Scientist: The target is the bacterial molecular chaperone DnaJ, possibly just one domain of it: MSEAKIAQFLALKEAHPQSEMPRWTLATTYAELGRHDEAIAEFQALISMKPDYCVAYLHMGSSLLEADRPEDAIEVLEQARQLAIDQSHTAPRQEAEMLLEQAREELE

The starting binder is a nanobody, numbered sequentially rather than by an antibody scheme: QVQLVESGGGLVRPGGSLRLSCAASGSTSSISTMGWYRQAPGKQRELVARIFSDGLSPYADSVKGRFTISRDNAKNAVYLQMNSLKPEDTAVYYCNALDKFLDDDGYWGQGTQVTVSS

Predicted starting complex, target first:
Amino acid sequence: MSEAKIAQFLALKEAHPQSEMPRWTLATTYAELGRHDEAIAEFQALISMKPDYCVAYLHMGSSLLEADRPEDAIEVLEQARQLAIDQSHTAPRQEAEMLLEQAREELE
Amino acid sequence: QVQLVESGGGLVRPGGSLRLSCAASGSTSSISTMGWYRQAPGKQRELVARIFSDGLSPYADSVKGRFTISRDNAKNAVYLQMNSLKPEDTAVYYCNALDKFLDDDGYWGQGTQVTVSS
Repeated sequence: MSEAKIAQFLALKEAHPQSEMPRWTLATTYAELGRHDEAIAEFQALISMKPDYCVAYLHMGSSLLEADRPEDAIEVLEQARQLAIDQSHTAPRQEAEMLLEQAREELE
Repeated sequence: QVQLVESGGGLVRPGGSLRLSCAASGSTSSISTMGWYRQAPGKQRELVARIFSDGLSPYADSVKGRFTISRDNAKNAVYLQMNSLKPEDTAVYYCNALDKFLDDDGYWGQGTQVTVSS
């Protein structure tokens, strides 16, 4: 069950505060459940641990859009786009650009 | 560490439908998002649709309203339902998956050909 999974990974996060894996699992589980603010908090923690973590910015941007926060999503997704450019990765750049287009449409 | 296998391509008349499948195997717990790209002859590969863990599914403008991406997490699979197909949808369709822990272009399948022709 999702609550047992959350409890398990909350315990792993407390036991291993420098590990990315428990936070990833919590973030994606919260996102799947529609608990977007909790997902955003875990993605923010991942970004704080690794500021050049392009894929974490992409997921945080997605959760911000689902939470009806398109202005915040644009800020995060522009960072994801720039990181993908700096790292020469085409797929994550295109994904950031597609999400940015959606975010801007939601503001207009 | 992750292998992606596409299937479901083929020849179809304009207005027809196809459903593409992409099955992931290997270290699938490392996958963050999955999506579909396509490459038509003489063109660059373009992103068609993506699906995120929260269910958000952005689409290219050229396919909105006609294509639907979905996933089955139990099977580690993603699908692309393509309706109202047009000749300009003719392309090789590629499944892509991004890794949670590697900042790269992720994993790619070998592609499946979709041909929309009279």

Where does it sit?

Colleague: On a mostly helical surface. The target offers nonpolar side chains at W24, L58, M98 and L99, along with H59 and the acidic E66 and E95. The nanobody meets them with all three CDR loops and some framework. These structures and outcomes are all a model's predictions of binding, not measurements.

Scientist: What does K100L do? That CDR3 lysine lies against target W24, and its backbone hydrogen-bonds to target Y53.

Colleague: Predicted affinity falls. Leucine keeps both interactions, so the contacts don't explain the drop. The starting sequence remains the working design.

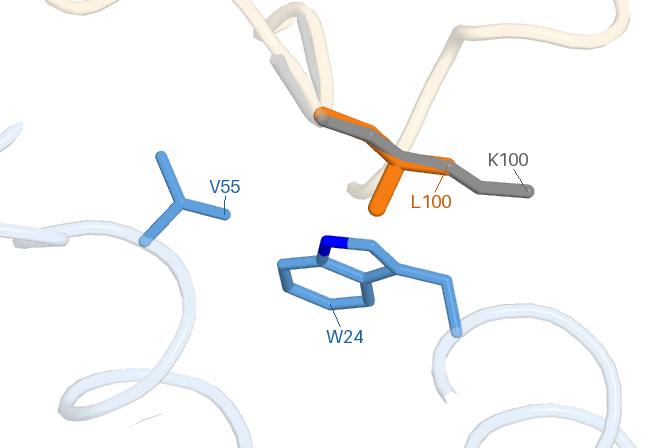
K100L near target W24 and V55, with the old side chain gray, the new one orange and target residues blue. In every panel, a dashed line is a polar contact in that particular model; the text follows the consensus of the predictions, so the two can differ.

Scientist: And K100L together with S32I and D54S? In CDR1, S32 touches target H59. In CDR2, D54 contacts target A31, S62 and E66 and hydrogen-bonds to S62 and the S63 backbone.

Colleague: The modelled interface improves, making this the working design. I32 adds target W24 and V55, L100 adds M21, and S54 keeps the bond to S62. Removing a negative charge beside target E66 plausibly helps, though no mutation can take the credit alone.

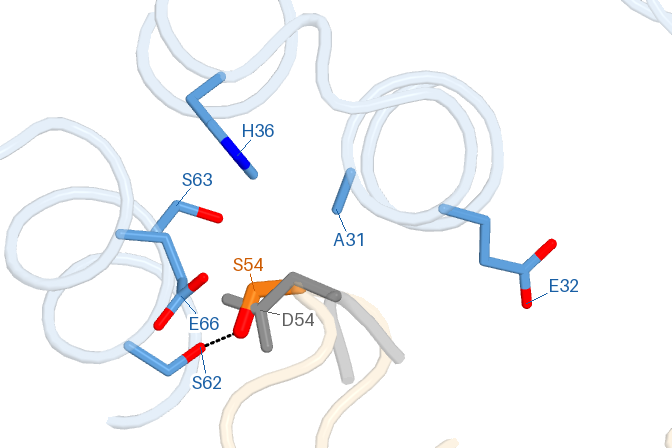
D54S among target A31, E32, S62, S63 and E66.

Scientist: What about F52W, S54G and P58A, all in CDR2? F52 rests on target L58, H59, S62 and L99, S54 bonds to target S62, and P58 covers target M98 and L99.

Colleague: Predicted affinity falls, so we keep the working design. Tryptophan loses target L58, glycine loses the hydrogen bond, and alanine loses L99. Any of these could loosen the loop's fit.

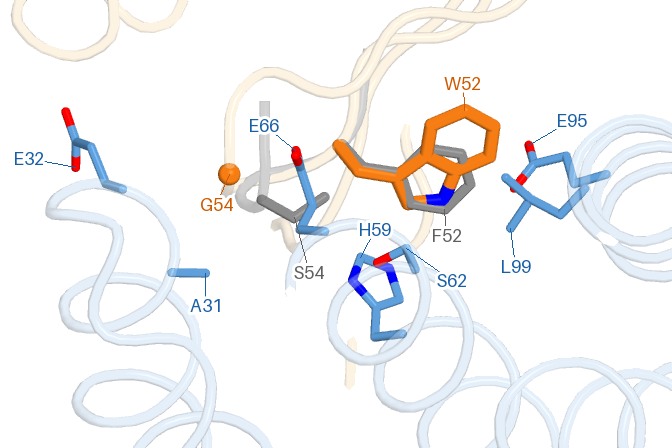
F52W and S54G near target H59, S62, E66 and L99.

Scientist: Suppose we combine S53H, S54T and L102H? S53 touches target T28 and pairs backbones with target E32, S54 contacts target S62 and E66, and L102 in CDR3 has no stable partner.

Colleague: The modelled interface deteriorates sharply. H53 hydrogen-bonds to target E32, T54 adds target H36 and S63, and H102 still finds nothing. The larger CDR2 residues may crowd the loop despite their extra contacts.

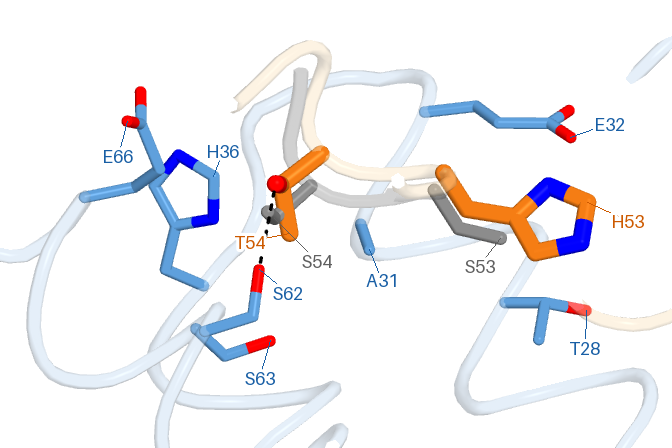
S53H and S54T beside target T28, E32, H36, S62 and E66.

Scientist: How does I32W with L98M fare? I32 sits against target W24, V55 and H59, while the binder's L98, in CDR3, grazes target L58, P92 and E95.

Colleague: There is a large fall in predicted affinity. Tryptophan trades target W24 for L58, and methionine touches P92. The binder's F52 loses target L58, suggesting that the bulky ring intrudes on its space.

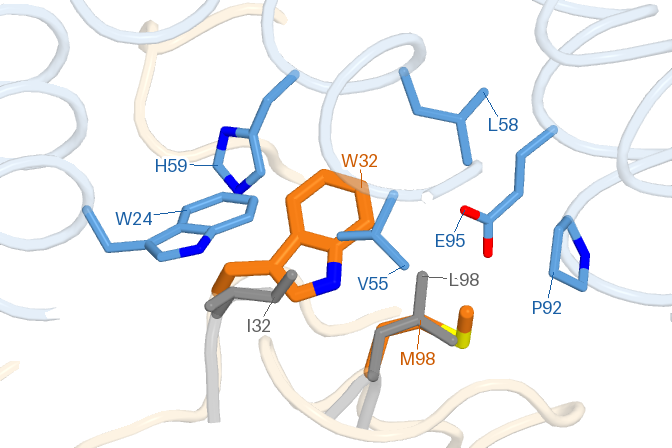
I32W and L98M with target W24, V55, L58, H59 and P92.

Scientist: And P58L with L102I? The proline lies on target M98 and L99, and L102 has no lasting contact.

Colleague: Predicted affinity falls steeply. The new leucine touches the same pair and I102 stays unengaged, but framework L47 loses target Q94 and E95. Proline's rigid backbone may help seat that side of the nanobody.

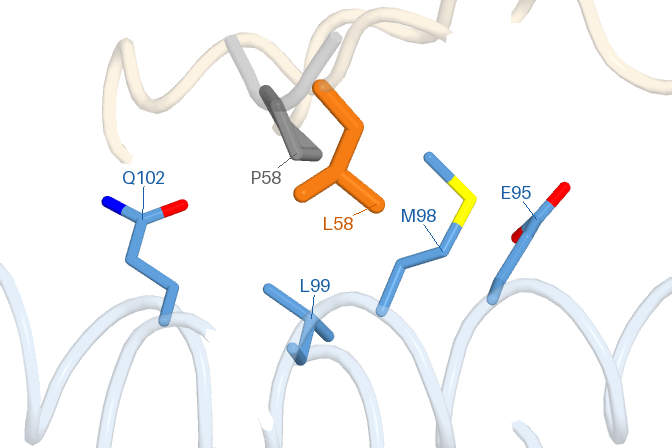
P58L beside target M98 and L99.

Scientist: What happens with R50Y? This CDR2 arginine forms a salt bridge with target E95.

Colleague: Predicted affinity rises, and this becomes the working design. Tyrosine hydrogen-bonds to the E95 backbone and lies against both E95 and target M98. The binder's T33 now bonds to E95, and S54 to target E66. A ring with a polar tip seems to suit this partly nonpolar spot better than a charge does.

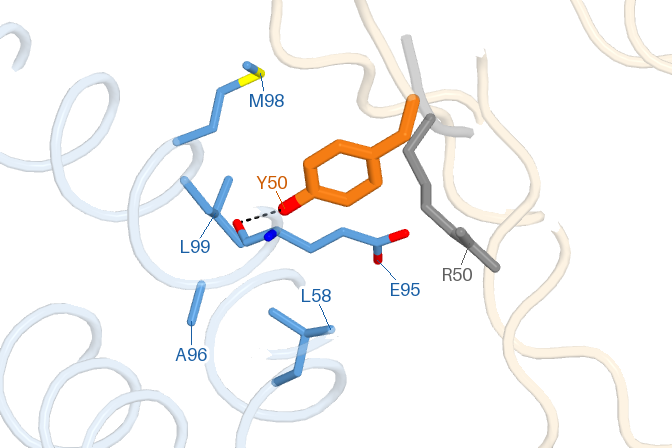
R50Y next to target E95 and M98.

Scientist: Then L98R with L102D? The binder's L98 now contacts target P92 and E95, and L102 still has no firm partner.

Colleague: The modelled interface deteriorates, so the working design stands. R98 makes a salt bridge with E95 and D102 brushes target V55, but the binder's T33 and Y50 lose their bonds to E95. Either mutation might be responsible.

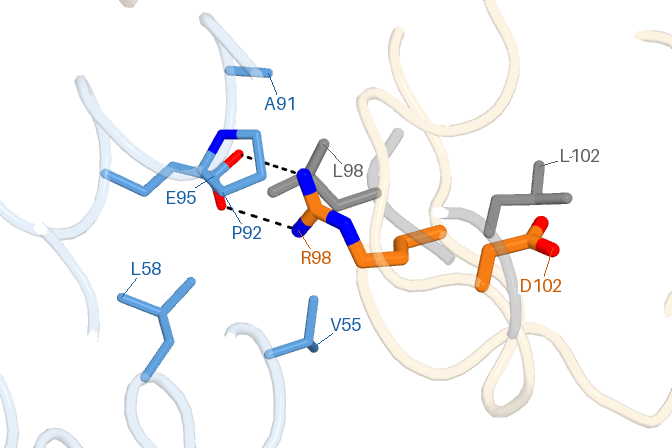
L98R and L102D near target V55, P92 and E95.

Scientist: What if L98R alone replaces that leucine on target P92 and E95?

Colleague: Predicted affinity falls here too. The salt bridge forms and the same two hydrogen bonds vanish, so arginine is enough to cause that exchange. It probably disturbs a better arrangement around E95.

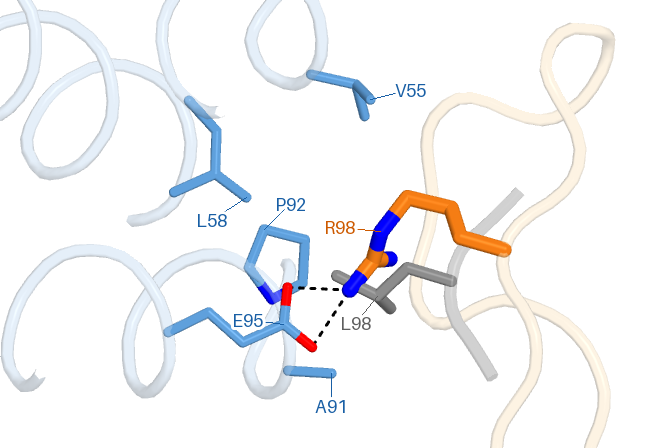
L98R with target V55, P92 and E95.

Scientist: And T33K in CDR1? The threonine touches target E95 and hydrogen-bonds to it.

Colleague: The modelled interface deteriorates badly. Lysine gains a salt bridge with E95 and reaches target H59, but binder S53 loses target E32, S54 loses its bond to E66, and L98 leaves P92. The longer side chain may push neighbouring loops out of place.

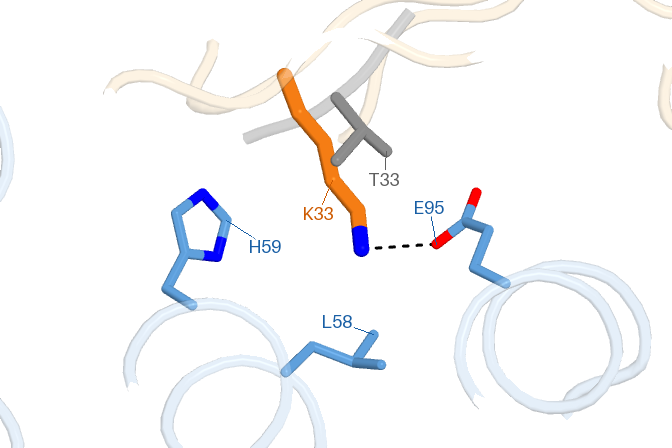
T33K near target L58, H59 and E95.

Scientist: What comes of F52P with L98H? F52 covers target L58, H59, S62 and L99, and the binder's L98 meets target P92 and E95.

Colleague: Predicted affinity falls a long way, and no reliable binding pose emerges. Proline removes a central aromatic ring and could distort CDR2, while histidine makes a nonpolar contact more polar. Their effects can't be separated.

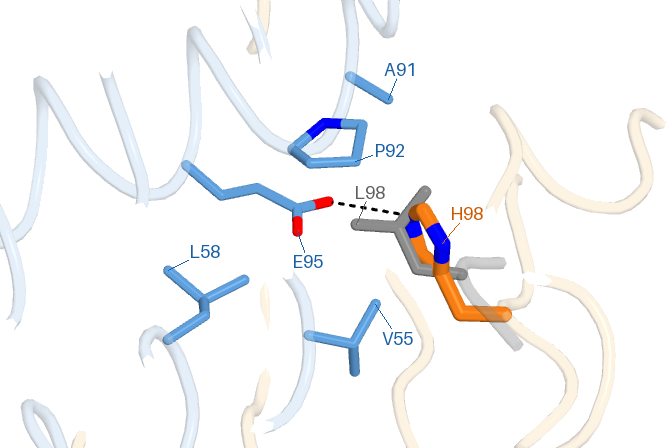
L98H with target P92 and E95.

Scientist: How about S54T by itself? In the working design, that serine hydrogen-bonds to target E66.

Colleague: It brings a large deterioration in the modelled interface. Threonine bonds to target S62 instead and touches H36 and E66, while the binder's T33 loses its bond to E95 and Y50 loses target M98. One extra methyl group seems enough to shift the fit.

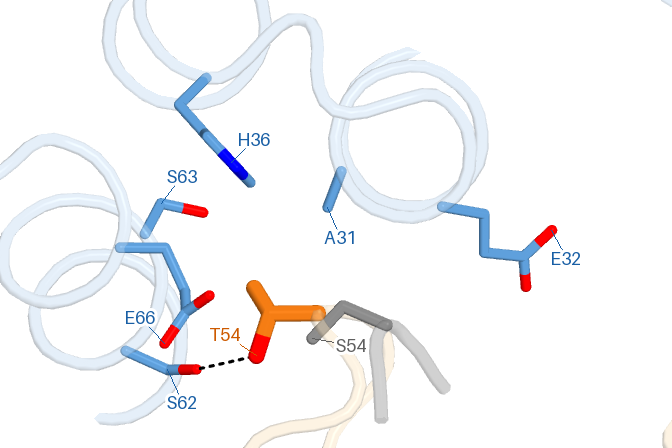
S54T among target H36, S62 and E66.

Scientist: And L56N? This CDR2 leucine leans on target S62 and E66.

Colleague: Predicted affinity falls sharply. Asparagine hydrogen-bonds to E66 but loses S62, and the bonds from binder S54 to E66 and T33 to E95 disappear. A short polar side chain probably covers this helix too poorly.

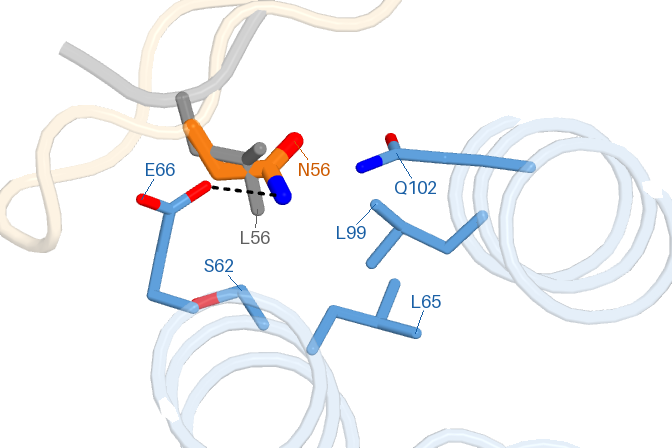
L56N beside target S62, L65 and E66.

Scientist: What does N96D do, at the base of CDR3? The asparagine only skims target A91 and E95.

Colleague: The modelled interface deteriorates severely, leaving no trustworthy pose. Aspartate is nearly the same size, so repulsion from target E95 is the likely cause.

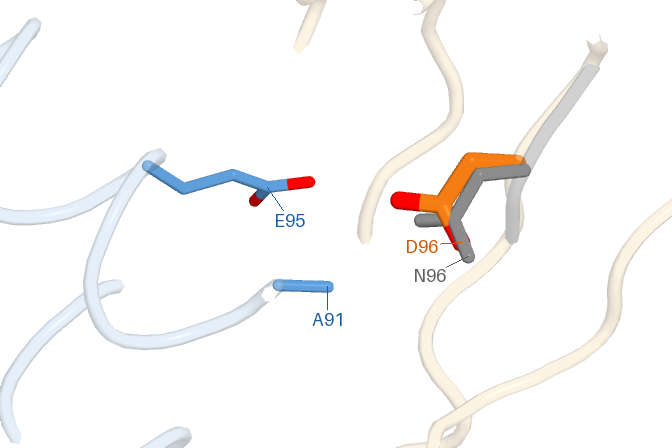
N96D near target A91 and E95, with the variant laid onto the earlier design's pose.

Scientist: And N96Y with D105L? N96 has those light contacts, while D105 in CDR3 touches target H89, T90 and A91 and hydrogen-bonds to the backbones of the latter two.

Colleague: Predicted affinity is about level, and the working design stays. Y96 rests on A91, and L105 keeps only H89. Gains may offset losses, but the aspartate's bonds appear dispensable in this pairing.

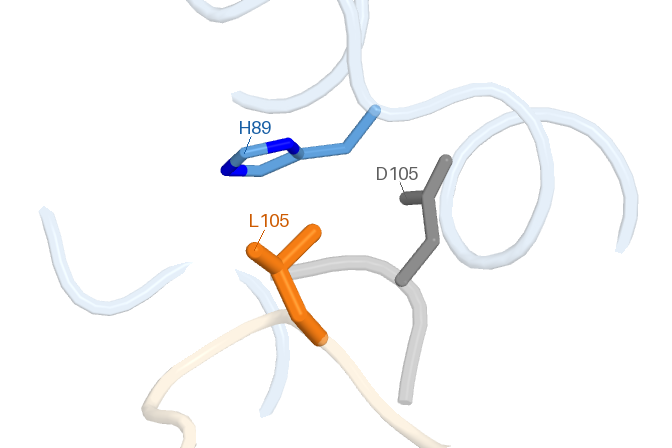
D105L beside target H89, with the old binder laid onto the new pose.

Scientist: What about Y50T, S54Y and Y59S in CDR2? Y50 engages target E95 and M98, S54 bonds to target E66, and Y59 just brushes M98.

Colleague: Predicted affinity falls heavily. T50 loses M98 and the backbone bond to E95. Y54 contacts target A31, E32 and S62, bonding to S62, and S59 remains marginal. Both the lost ring at 50 and the added bulk at 54 are plausible costs.

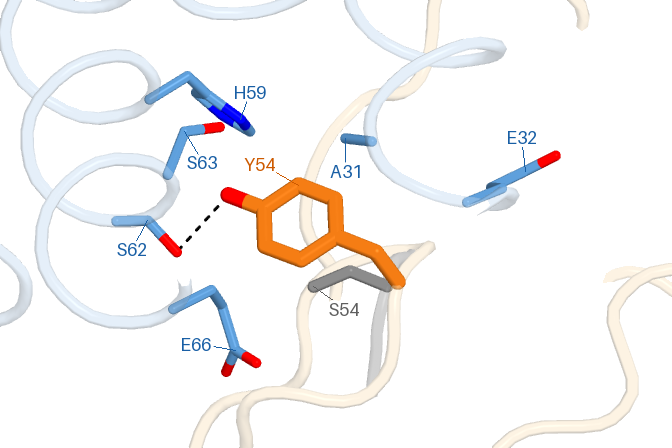
S54Y among target A31, E32, S62 and E66.

Scientist: How do F52M and D105H fare together? F52 sits on target L58, H59, S62 and L99, and D105 holds the target loop around T90 and A91.

Colleague: The modelled interface deteriorates. Methionine misses L99, and histidine has no stable contact. Since D105 could be replaced in another design, the lost ring is suspect, though neither mutation is isolated.

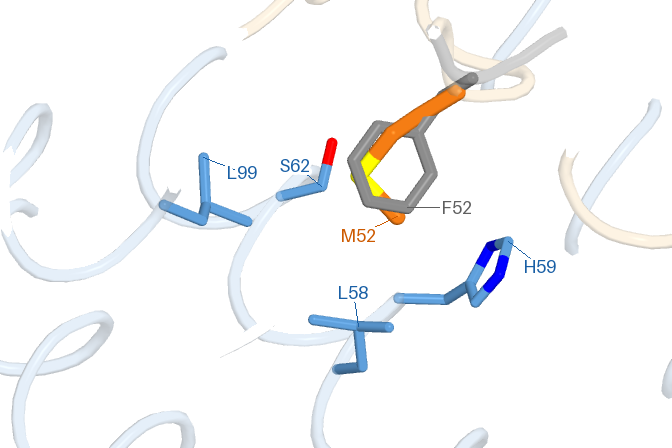
F52M with target L58, H59, S62 and L99.

Scientist: And I32S with L56R? I32 contacts target W24, V55 and H59, and L56 contacts target S62 and E66.

Colleague: Predicted affinity rises greatly, giving a new working design. The restored S32 touches W24 and hydrogen-bonds to H59. R56 lies along target S62, L65 and E66, forms salt bridges with E66 and E106, and hydrogen-bonds to Q102. Arginine plausibly keeps leucine's coverage while reaching the acids, although serine may share the credit.

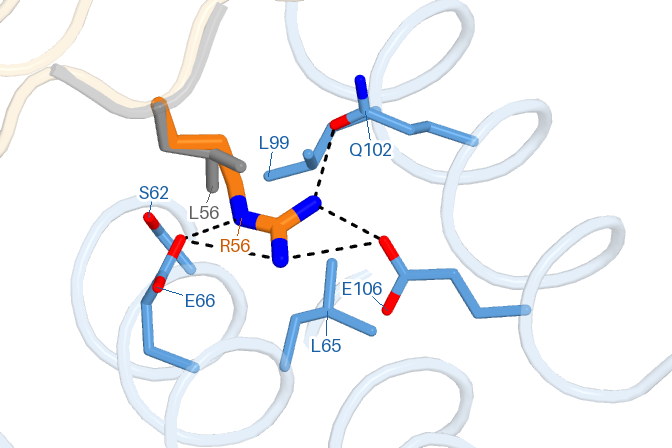
L56R with target S62, L65, E66, Q102 and E106.

Scientist: Which design comes out best overall?

Colleague: That one, with a confidently modelled interface and predicted affinity far above the start. It carries R50Y, D54S, L56R and K100L: QVQLVESGGGLVRPGGSLRLSCAASGSTSSISTMGWYRQAPGKQRELVAYIFSSGRSPYADSVKGRFTISRDNAKNAVYLQMNSLKPEDTAVYYCNALDLFLDDDGYWGQGTQVTVSS

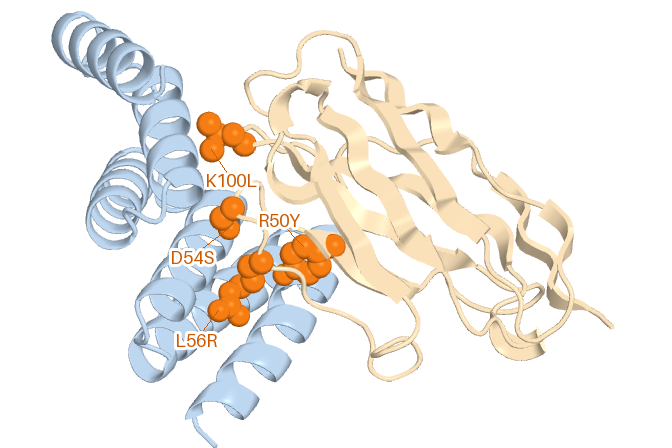
The final complex, with the target pale blue, the binder pale orange and side chains that differ from the start as orange spheres.

Scientist: So what does this target want from a binder?

Colleague: The predictions favor a CDR2 that combines nonpolar packing with well-placed polar groups. That means tyrosine at 50 against target E95 and M98, phenylalanine at 52 over target L58, H59 and L99, and proline at 58 on target M98 and L99. Position 54 does best with a small, neutral serine, and 56 with a long, positive side chain reaching target E66 and E106. Elsewhere, they favor binder S32 at target H59, T33 bonding to target E95, and leucine at 98 against target P92. Leucine at 100 is retained, but shows no benefit alone.

They disfavor aspartate at binder position 96, a short polar residue at 56, and even modest added bulk at 54. Positive charge also needs the right place: lysine at 33 and arginine at 98 both form salt bridges with target E95, yet both lower predicted affinity.